# Mutating a minibinder against an Alkalibacillus methyltransferase

The target is methylated-DNA--[protein]-cysteine S-methyltransferase from Alkalibacillus, a DNA repair protein. Its binding site spans helices and loops, combining positive charges, exposed backbone and hydrophobic patches.

Target sequence: MGEMKITTYQSPIGALIIGSRLDCLYFIEHMKDDNSTDWLNRRKNTFNQYEMVQGCSFNGSVIEQLERYFNQESLSEEIPMELVGTDFQKSVWNALIQVPYGQTVKYQEIAKAINNPKAVRAVGGAINKNPVSILIPCHRVIGSNGSLVGYEGGLERKKALLTLETNDEKWLKIN

Starting binder, 63 residues: MENERELWAPDENGILRPFGILFLDDDGPVEADVYVQLPTEKQLDVINEEGDEFEAEIEEALQ

Computed backbone of the complex, before any changes:
């Protein structure tokens, strides 16, 4: 049985669970409550072949990059990732990675970027399944009318991330 | 009111098969989870047609 190394990181916007194996990042999940296991339910079918064990130095290096992010610093190194999902989901997540810090895009722009402009509703579904919060920046995707629409960790966390990246408090006032 | 609706389309033999789910999460717009590796253009058409119908039903129910 293989192992998934997990580490909890207390971020400025709440606790995050980091999961990795073989020096590749598999997920970053928002925790809804301290000591909550809700994140396991979201991931148990994808990762149920692994035993979850306490972390590793690689998760420490991921945390160092997240600390840079929350201090509004550029990441100092690329973090290797293993993204588990369908080919369609991966195309969406790879397109999200290209959205620059401090900018936003609309869902239809992601659909166009993957050469599938009819796929806006399916893009929304794939964004909802993002395995690596923050580093795959689904929080940077907004609705065509400027609404935040949704976010796995809740709209308050999406507002906080956008405010951090833009230094603009307008995001805190959007419903 | 139901939050989810299964999506069905004919396979290469003309047999209706489920390929995804439409969902409404936290009062956002209707989105789709797709089970297939890559949706076909016809499956995308089904997603969009059924999604528009589902949103119209939700709006009517709220009146």
């Amino acid at each position: 049985m293989g192992e998934m190394k997990i580490t909890t990181y207390q971020s400025p916007i709440g606790a995050l669970i980091i999961g990795s194996r073989l020096d590749c990042l598999y997920f970053i999940e928002h925790m809804k409550d301290d000591n909550s296991t809700d994140w396991l339910n979201r991931r148990k079918n994808t990762f149920n072949q692994y035993e979850m064990v306490q972390g590793c130095s690689f998760n420490g290096s991921v945390i160092e990059q997240l600390e840079r992010y929350f201090n509004q610093e550029s990441l100092s190194e690329e973090i290797p990732m293993e993204l588990v999902g369908t080919d369609f989901q991966k195309s969406v997540w790879n397109a999200l990675i290209q959205v620059p810090y401090g900018q936003t895009v609309k869902y239809q722009e992601i659909a166009k970027a993957i050469n599938n402009p009819k796929a806006v509703r399916a893009v929304g579904g794939a964004i909802n399944k993002n395995p690596v919060s923050i580093l795959i920046p689904c929080h940077r995707v907004i609705g065509s009318n400027g609404s935040l629409v949704g976010y796995e960790g809740g709209l308050e966390r999406k507002k906080a991330l956008l405010t951090l990246e833009t230094n603009d408090e307008k995001w805190l006032k959007i419903n | 009111m139901e939050n989810e609706r299964e999506l069905w389309a004919p396979d290469e033999n003309g047999i209706l098969r489920p390929f995804g789910i439409l969902f409404l999460d936290d009062d956002g717009p209707v989105e789709a989870d797709v089970y297939v590796q890559l949706p076909t253009e016809k499956q995308l058409d089904v997603i969009n047609e059924e999604g528009d119908e589902f949103e119209a039903e939700i709006e009517e129910a709220l009146q």

Every structure and outcome here is a computational prediction, and none comes from an experiment.

In the starting model, a binder strand runs along target R121 and G124, a loop meets target T86 to F88, and a helix faces target K118, A119 and R121. Each design is made from, and compared with, the best so far, which we call the baseline.

## P29V and D33R

Should P29V with D33R be considered a gain-of-binding design? No, it is predicted to lose binding.

Binder loop position 29 touches target V149 either way. On the strand, however, D33 forms a salt bridge with target K129, and arginine puts a positive charge beside that lysine. Repulsion is the likely cost, although the mutations are not tested separately.

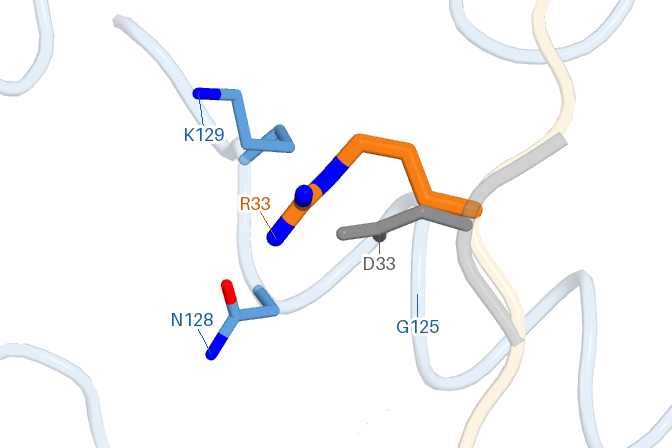
D33R, with the old side chain gray, the new one orange, and target G125, N128 and K129 blue. Here and below, any dashes link polar atoms that lie close in one sampled model; the description keeps to bonds found in a majority of the models.

## L44N and G51Q

Would L44N with G51Q bind any differently from the baseline? Yes, far more weakly, by prediction.

In the binder helix, L44 rests against target A119, while G51 only grazes target R121. The mutant cannot be placed reliably on the target. Making a hydrophobic contact polar could explain this, but so could the added bulk at 51.

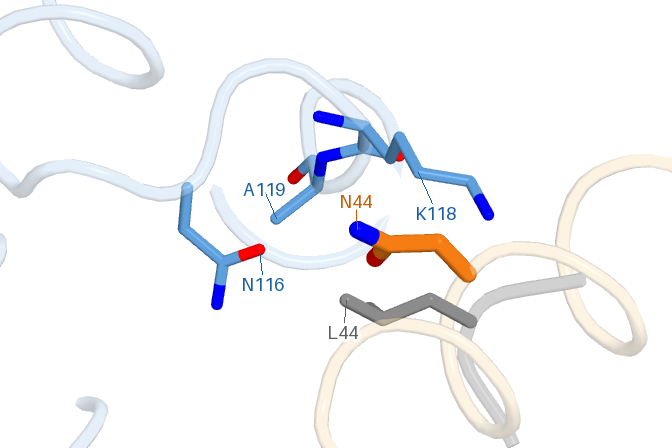
L44N overlaid on the baseline pose, near target N116, K118 and A119.

## Q37D and P39L

Any binding penalty from Q37D with P39L? Yes, a large predicted one.

Binder Q37 touches target T86 and hydrogen-bonds to the backbone of D87 and F88, while binder P39 lies against F88. No dependable pose emerges after mutation. Aspartate may repel target D87, and losing proline may loosen the loop.

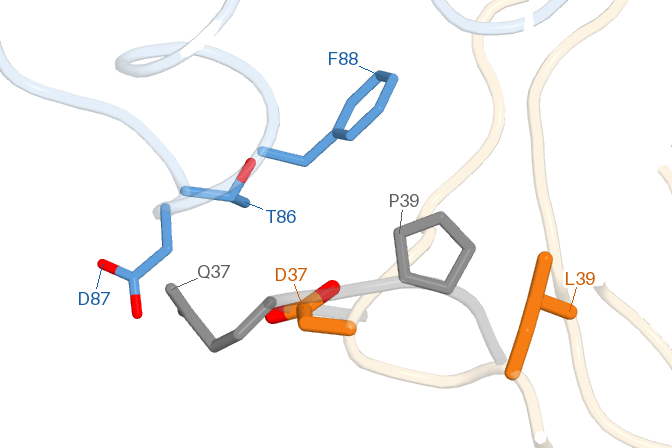
Q37D and P39L overlaid on the baseline pose, near target T86, D87 and F88.

## A32Y and Q37Y

If you tried A32Y with Q37Y, what would you anticipate? A steep decline in computed binding.

Binder strand residue A32 sits against target R121, close enough for a backbone-to-backbone hydrogen bond. A tyrosine ring may not fit there, or in the loop at 37, and the model finds no convincing arrangement.

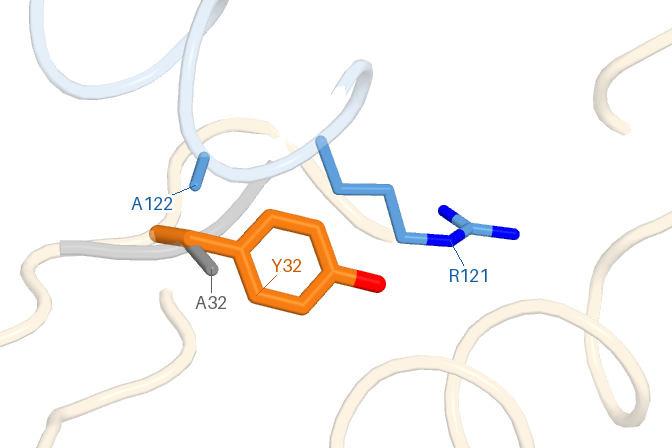
A32Y overlaid on the baseline pose, near target R121 and A122.

## V30Q and V36Y

If V30Q and V36Y were made, would binding suffer? Yes, it is predicted to suffer badly.

Both are binder loop residues: V30 hydrogen-bonds to target R121 through its backbone, and V36 just brushes target T86. The mutant's placement is uncertain, and these modest contacts do not explain so large a loss.

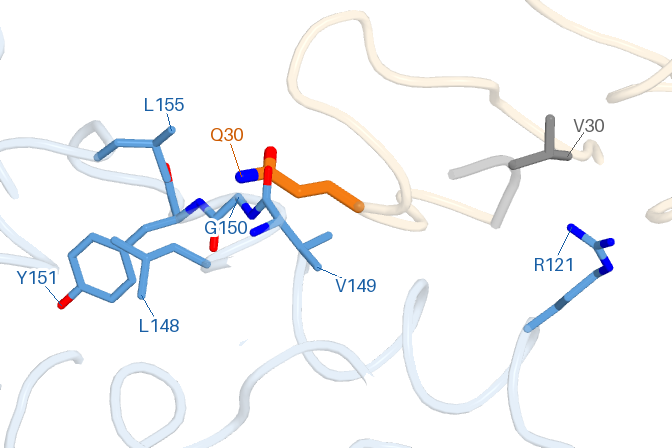
V30Q overlaid on the baseline pose, near target R121, V149 and Y151.

## A32D and E41L

Does A32D with E41L count as a gain of binding? No, the predicted loss is large.

Aspartate brings charge into the close contact with target R121, and leucine removes the binder helix's salt bridge from E41 to target K118. Either could explain why no reliable pose remains. An acid near an arginine is no guarantee of a salt bridge.

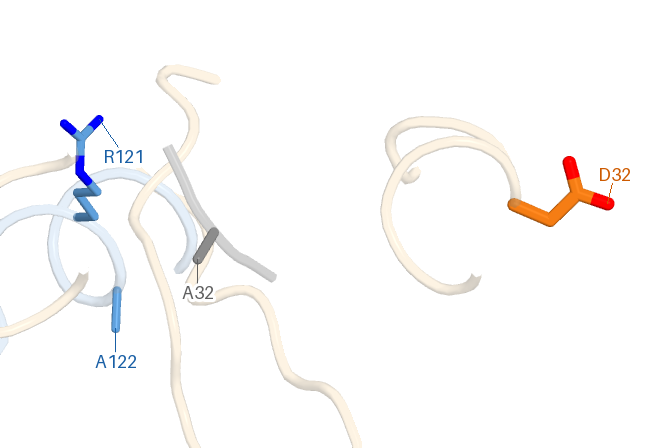
A32D overlaid on the baseline pose, near target R121 and A122.

## Y35N and Q37Y

Would Y35N with Q37Y change how well the binder holds? Yes, modelled binding is far weaker.

Binder Y35 hardly reaches target T86, whereas Q37 ties the same loop to target T86, D87 and F88. That makes Q37Y the likelier cause, though without a trustworthy pose this remains an inference.

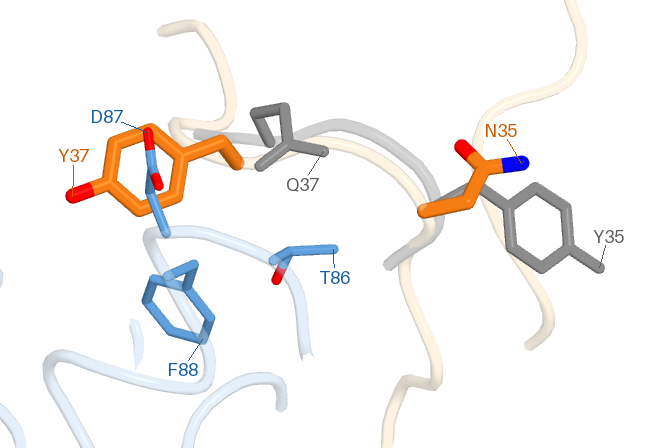
Q37Y and Y35N overlaid on the baseline pose, near target T86, D87 and F88.

## D25T

Is there a binding penalty for D25T? None; the prediction is a bonus, and this becomes the baseline.

Binder D25 only skims target N128, but threonine settles against target V149, which plausibly suits its methyl group. In the same loop, D27 gains packing and a backbone hydrogen bond with V149, and farther away binder V34 meets target A122. One mutation can apparently help seat its neighbours.

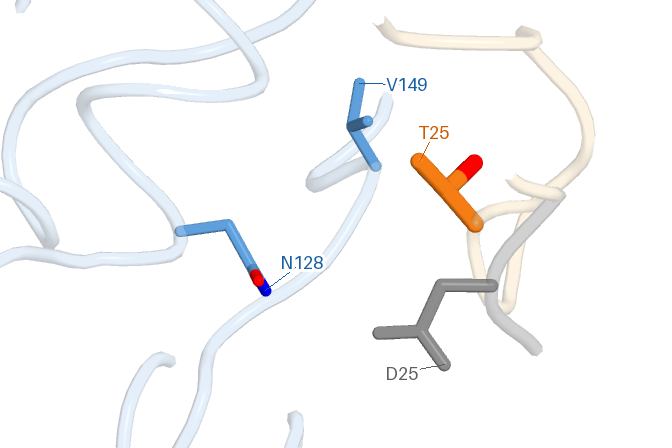
D25T with target N128 and V149.

## Q37N and D52A

What would you expect from Q37N with D52A? An improvement in predicted binding, so both carry forward.

The shorter N37 gives up target T86, keeps the bonds to the D87 and F88 backbone, and adds packing and a hydrogen bond with D87. In the binder helix, A52 loses the salt bridge to target R121. That bridge seems dispensable, perhaps because binder E55 also pairs with R121, but neither mutation can be credited alone.

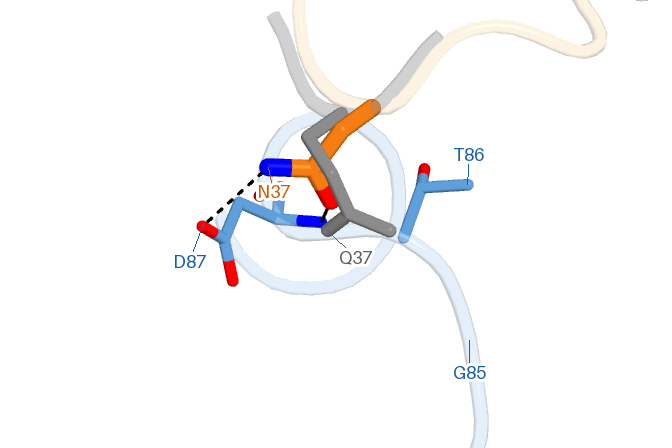
Q37N with target G85, T86 and D87.

## E31K

Would binding suffer with E31K? Yes, it is predicted to.

Either side chain at this strand position touches target G124. Elsewhere, binder T25 and D26 lose the contacts they make in the baseline with target V149 and G150, although binder G28 gains a backbone bond to V149. Reversing the charge near a positive surface may shift that loop.

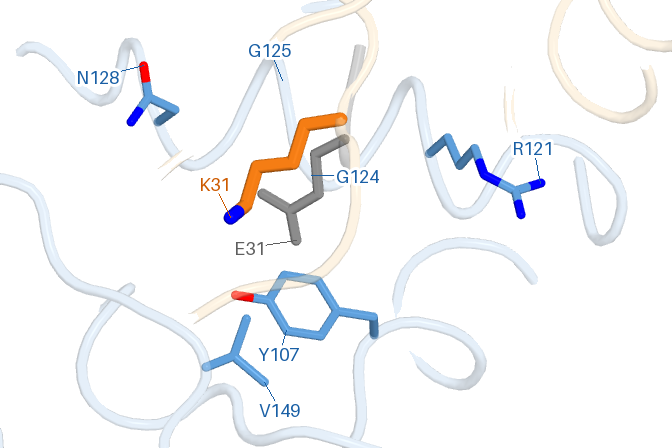
E31K with target R121, G124 and V149.

## D27V and E31I

Is D27V with E31I a gain-of-binding design? No, computed binding falls.

Binder V27 keeps the backbone pairing with target V149 and reaches target N175, but lacks aspartate's side-chain hydrogen bond. I31 still touches target G124, while binder F23 and D26 let go of target G125 and G150, respectively. Added hydrophobic surface apparently fails to repay these losses.

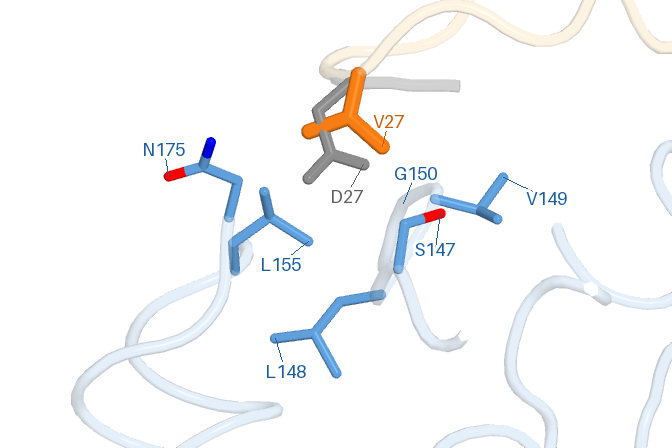
D27V with target V149, L155 and N175.

## D26E

Would D26E bind any differently? No, essentially no differently in the model, and the baseline keeps D26.

Glutamate loses contact with target G150 but preserves the charge, the packing against target L155 and the backbone bond to V149. This loop position may depend more on its backbone than on side-chain length.

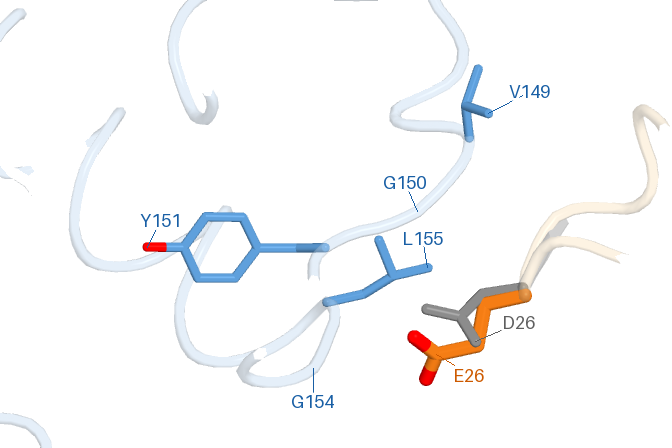
D26E with target V149, G150 and L155.

## A32F

Any penalty from A32F? Yes, a severe one in predicted binding.

This mutation alone leaves the binder without a credible pose. Alanine lets the strand approach the backbone of target R121, and a ring probably prevents that. Lack of room would also fit the tyrosine and aspartate designs.

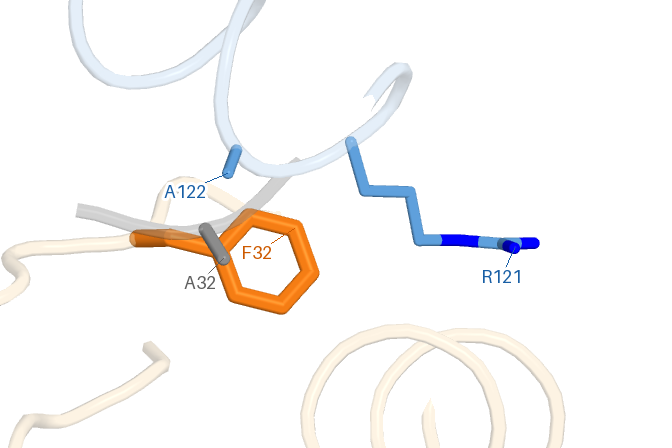
A32F with target R121 and A122.

## N37Y

If you tried N37Y, what outcome would you anticipate? A sharp decline in modelled binding.

Tyrosine still touches target D87, but the hydrogen bonds to D87 and F88 disappear, and binder L38 loses its hold on both. New packing by binder V34 and L44 does not compensate. The ring seems to unseat a loop that accommodates either amide.

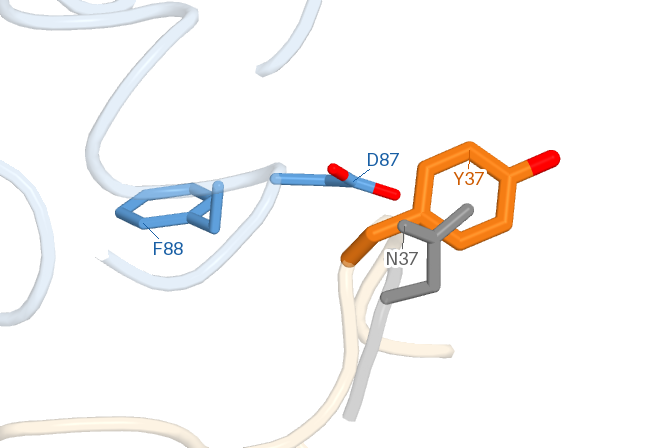
N37Y near target D87 and F88, with the old binder overlaid on the new pose.

## L38P

If L38P were made, would binding suffer? Yes, greatly, according to the prediction.

Binder L38 lies against target D87 and F88, whereas proline merely grazes target N116. Even the distant binder T25 and D26 lose their contacts with target V149 and G150. Proline's restricted backbone may reshape its own loop and tilt the whole binder.

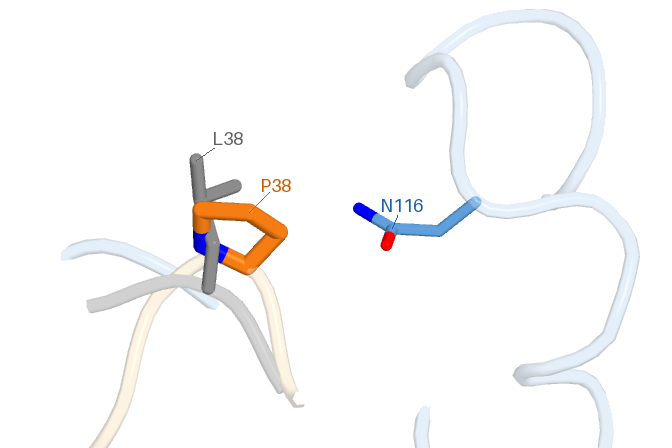
L38P near target N116, with the old binder overlaid on the new pose.

## E31L

Should we call E31L a gain of binding? No, it is a large predicted loss.

Leucine extends the strand's packing from target G124 to G125 and N128, yet binder T25 and D26 again lose contacts with target V149 and G150. Every design replacing E31 disturbs that loop, suggesting that glutamate helps maintain the overall fit. Why leucine costs most is unclear.

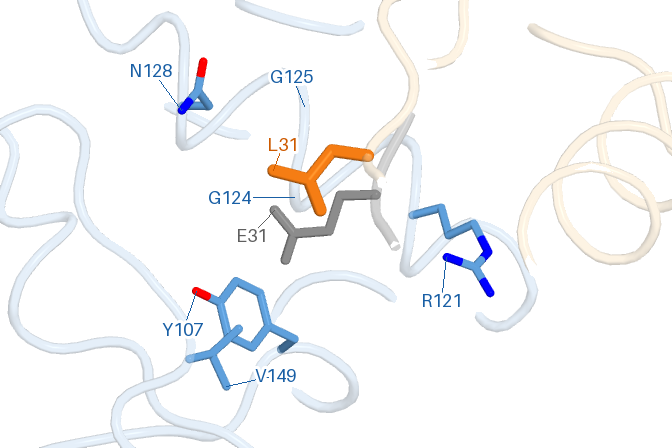
E31L with target G124, G125, N128 and V149.

## N37Q and E55D

Would N37Q with E55D bind any differently from the baseline? Yes, more strongly by prediction, and both carry forward.

Binder Q37 returns, regaining target T86 and giving up asparagine's extra contacts with D87. In the helix, D55 keeps the salt bridge to target R121 with a shorter, less flexible side chain. The contacts do not settle which mutation helps. With glutamine restored, though, D52A and E55D together account for the advance over D25T alone.

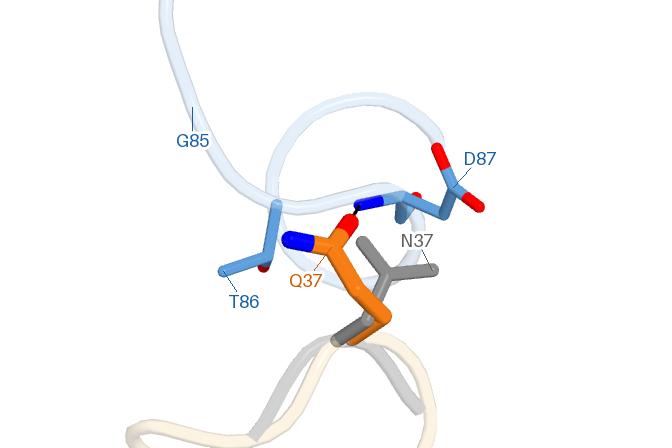
N37Q with target G85, T86 and D87.

## L44K

Does L44K carry a binding penalty? Yes, a heavy one is predicted.

Lysine replaces the binder helix's hydrophobic contact with target A119, and no reliable complex results. As with asparagine, a polar group probably suits this spot poorly, and nearby target K118 may add repulsion.

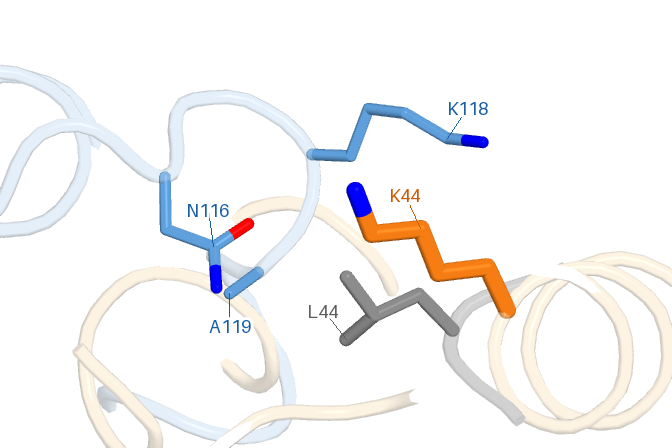
L44K overlaid on the baseline pose, near target N116, K118 and A119.

## D27P and L44S

What would you anticipate from D27P with L44S? A large decline in computed binding, leaving the baseline unchanged.

Binder D27 uses its backbone to bond with target S147 and V149, and proline has no backbone NH to donate. Serine again makes position 44 polar. The mutant has no well-defined placement, and either mutation could be responsible.

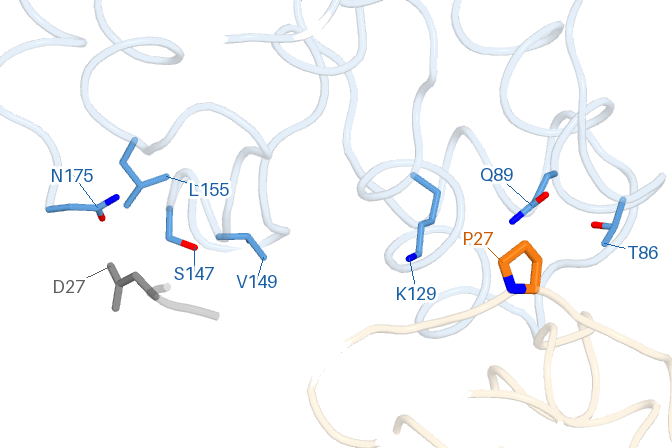
D27P overlaid on the baseline pose, near target S147, V149 and L155.

## The resulting design and the target's preferences

The best design carries D25T, D52A and E55D, with Q37 restored. It is predicted to bind far better than the start, and its interface is modelled with confidence.

Final sequence: MENERELWAPDENGILRPFGILFLTDDGPVEADVYVQLPTEKQLDVINEEGAEFDAEIEEALQ

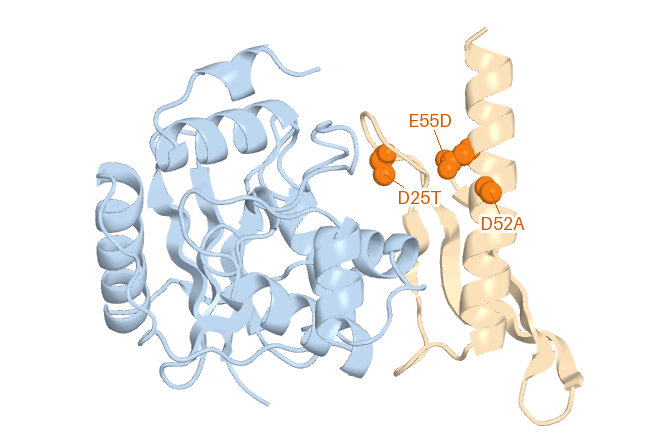
The final complex, with the target pale blue, the binder pale orange, and side chains that differ from the start as orange spheres.

The predictions favor a binder that can reach the target's exposed backbone. On the binder strand, that means a small alanine at 32 against target R121, glutamate at 31 beside target G124, and probably an acid at 33 for target K129.

In the binder loops, they favor threonine at 25 against target V149, with the backbone at 26 and 27 free to hydrogen-bond; either acid serves at 26. Target T86 to F88 is best met by an amide at 37 and leucine at 38, with P39 retained. On the binder helix, the favored design keeps hydrophobic L44 on target A119, acids at 41 and 45 for target K118, and aspartate at 55 for target R121, while 52 needs no charge.

The predictions argue against bulk at 32, tyrosine at 37, proline at 38, polar residues at 44, and lysine or hydrophobic replacements at 31. Paired mutations also cast suspicion on arginine at 33 and proline at 27.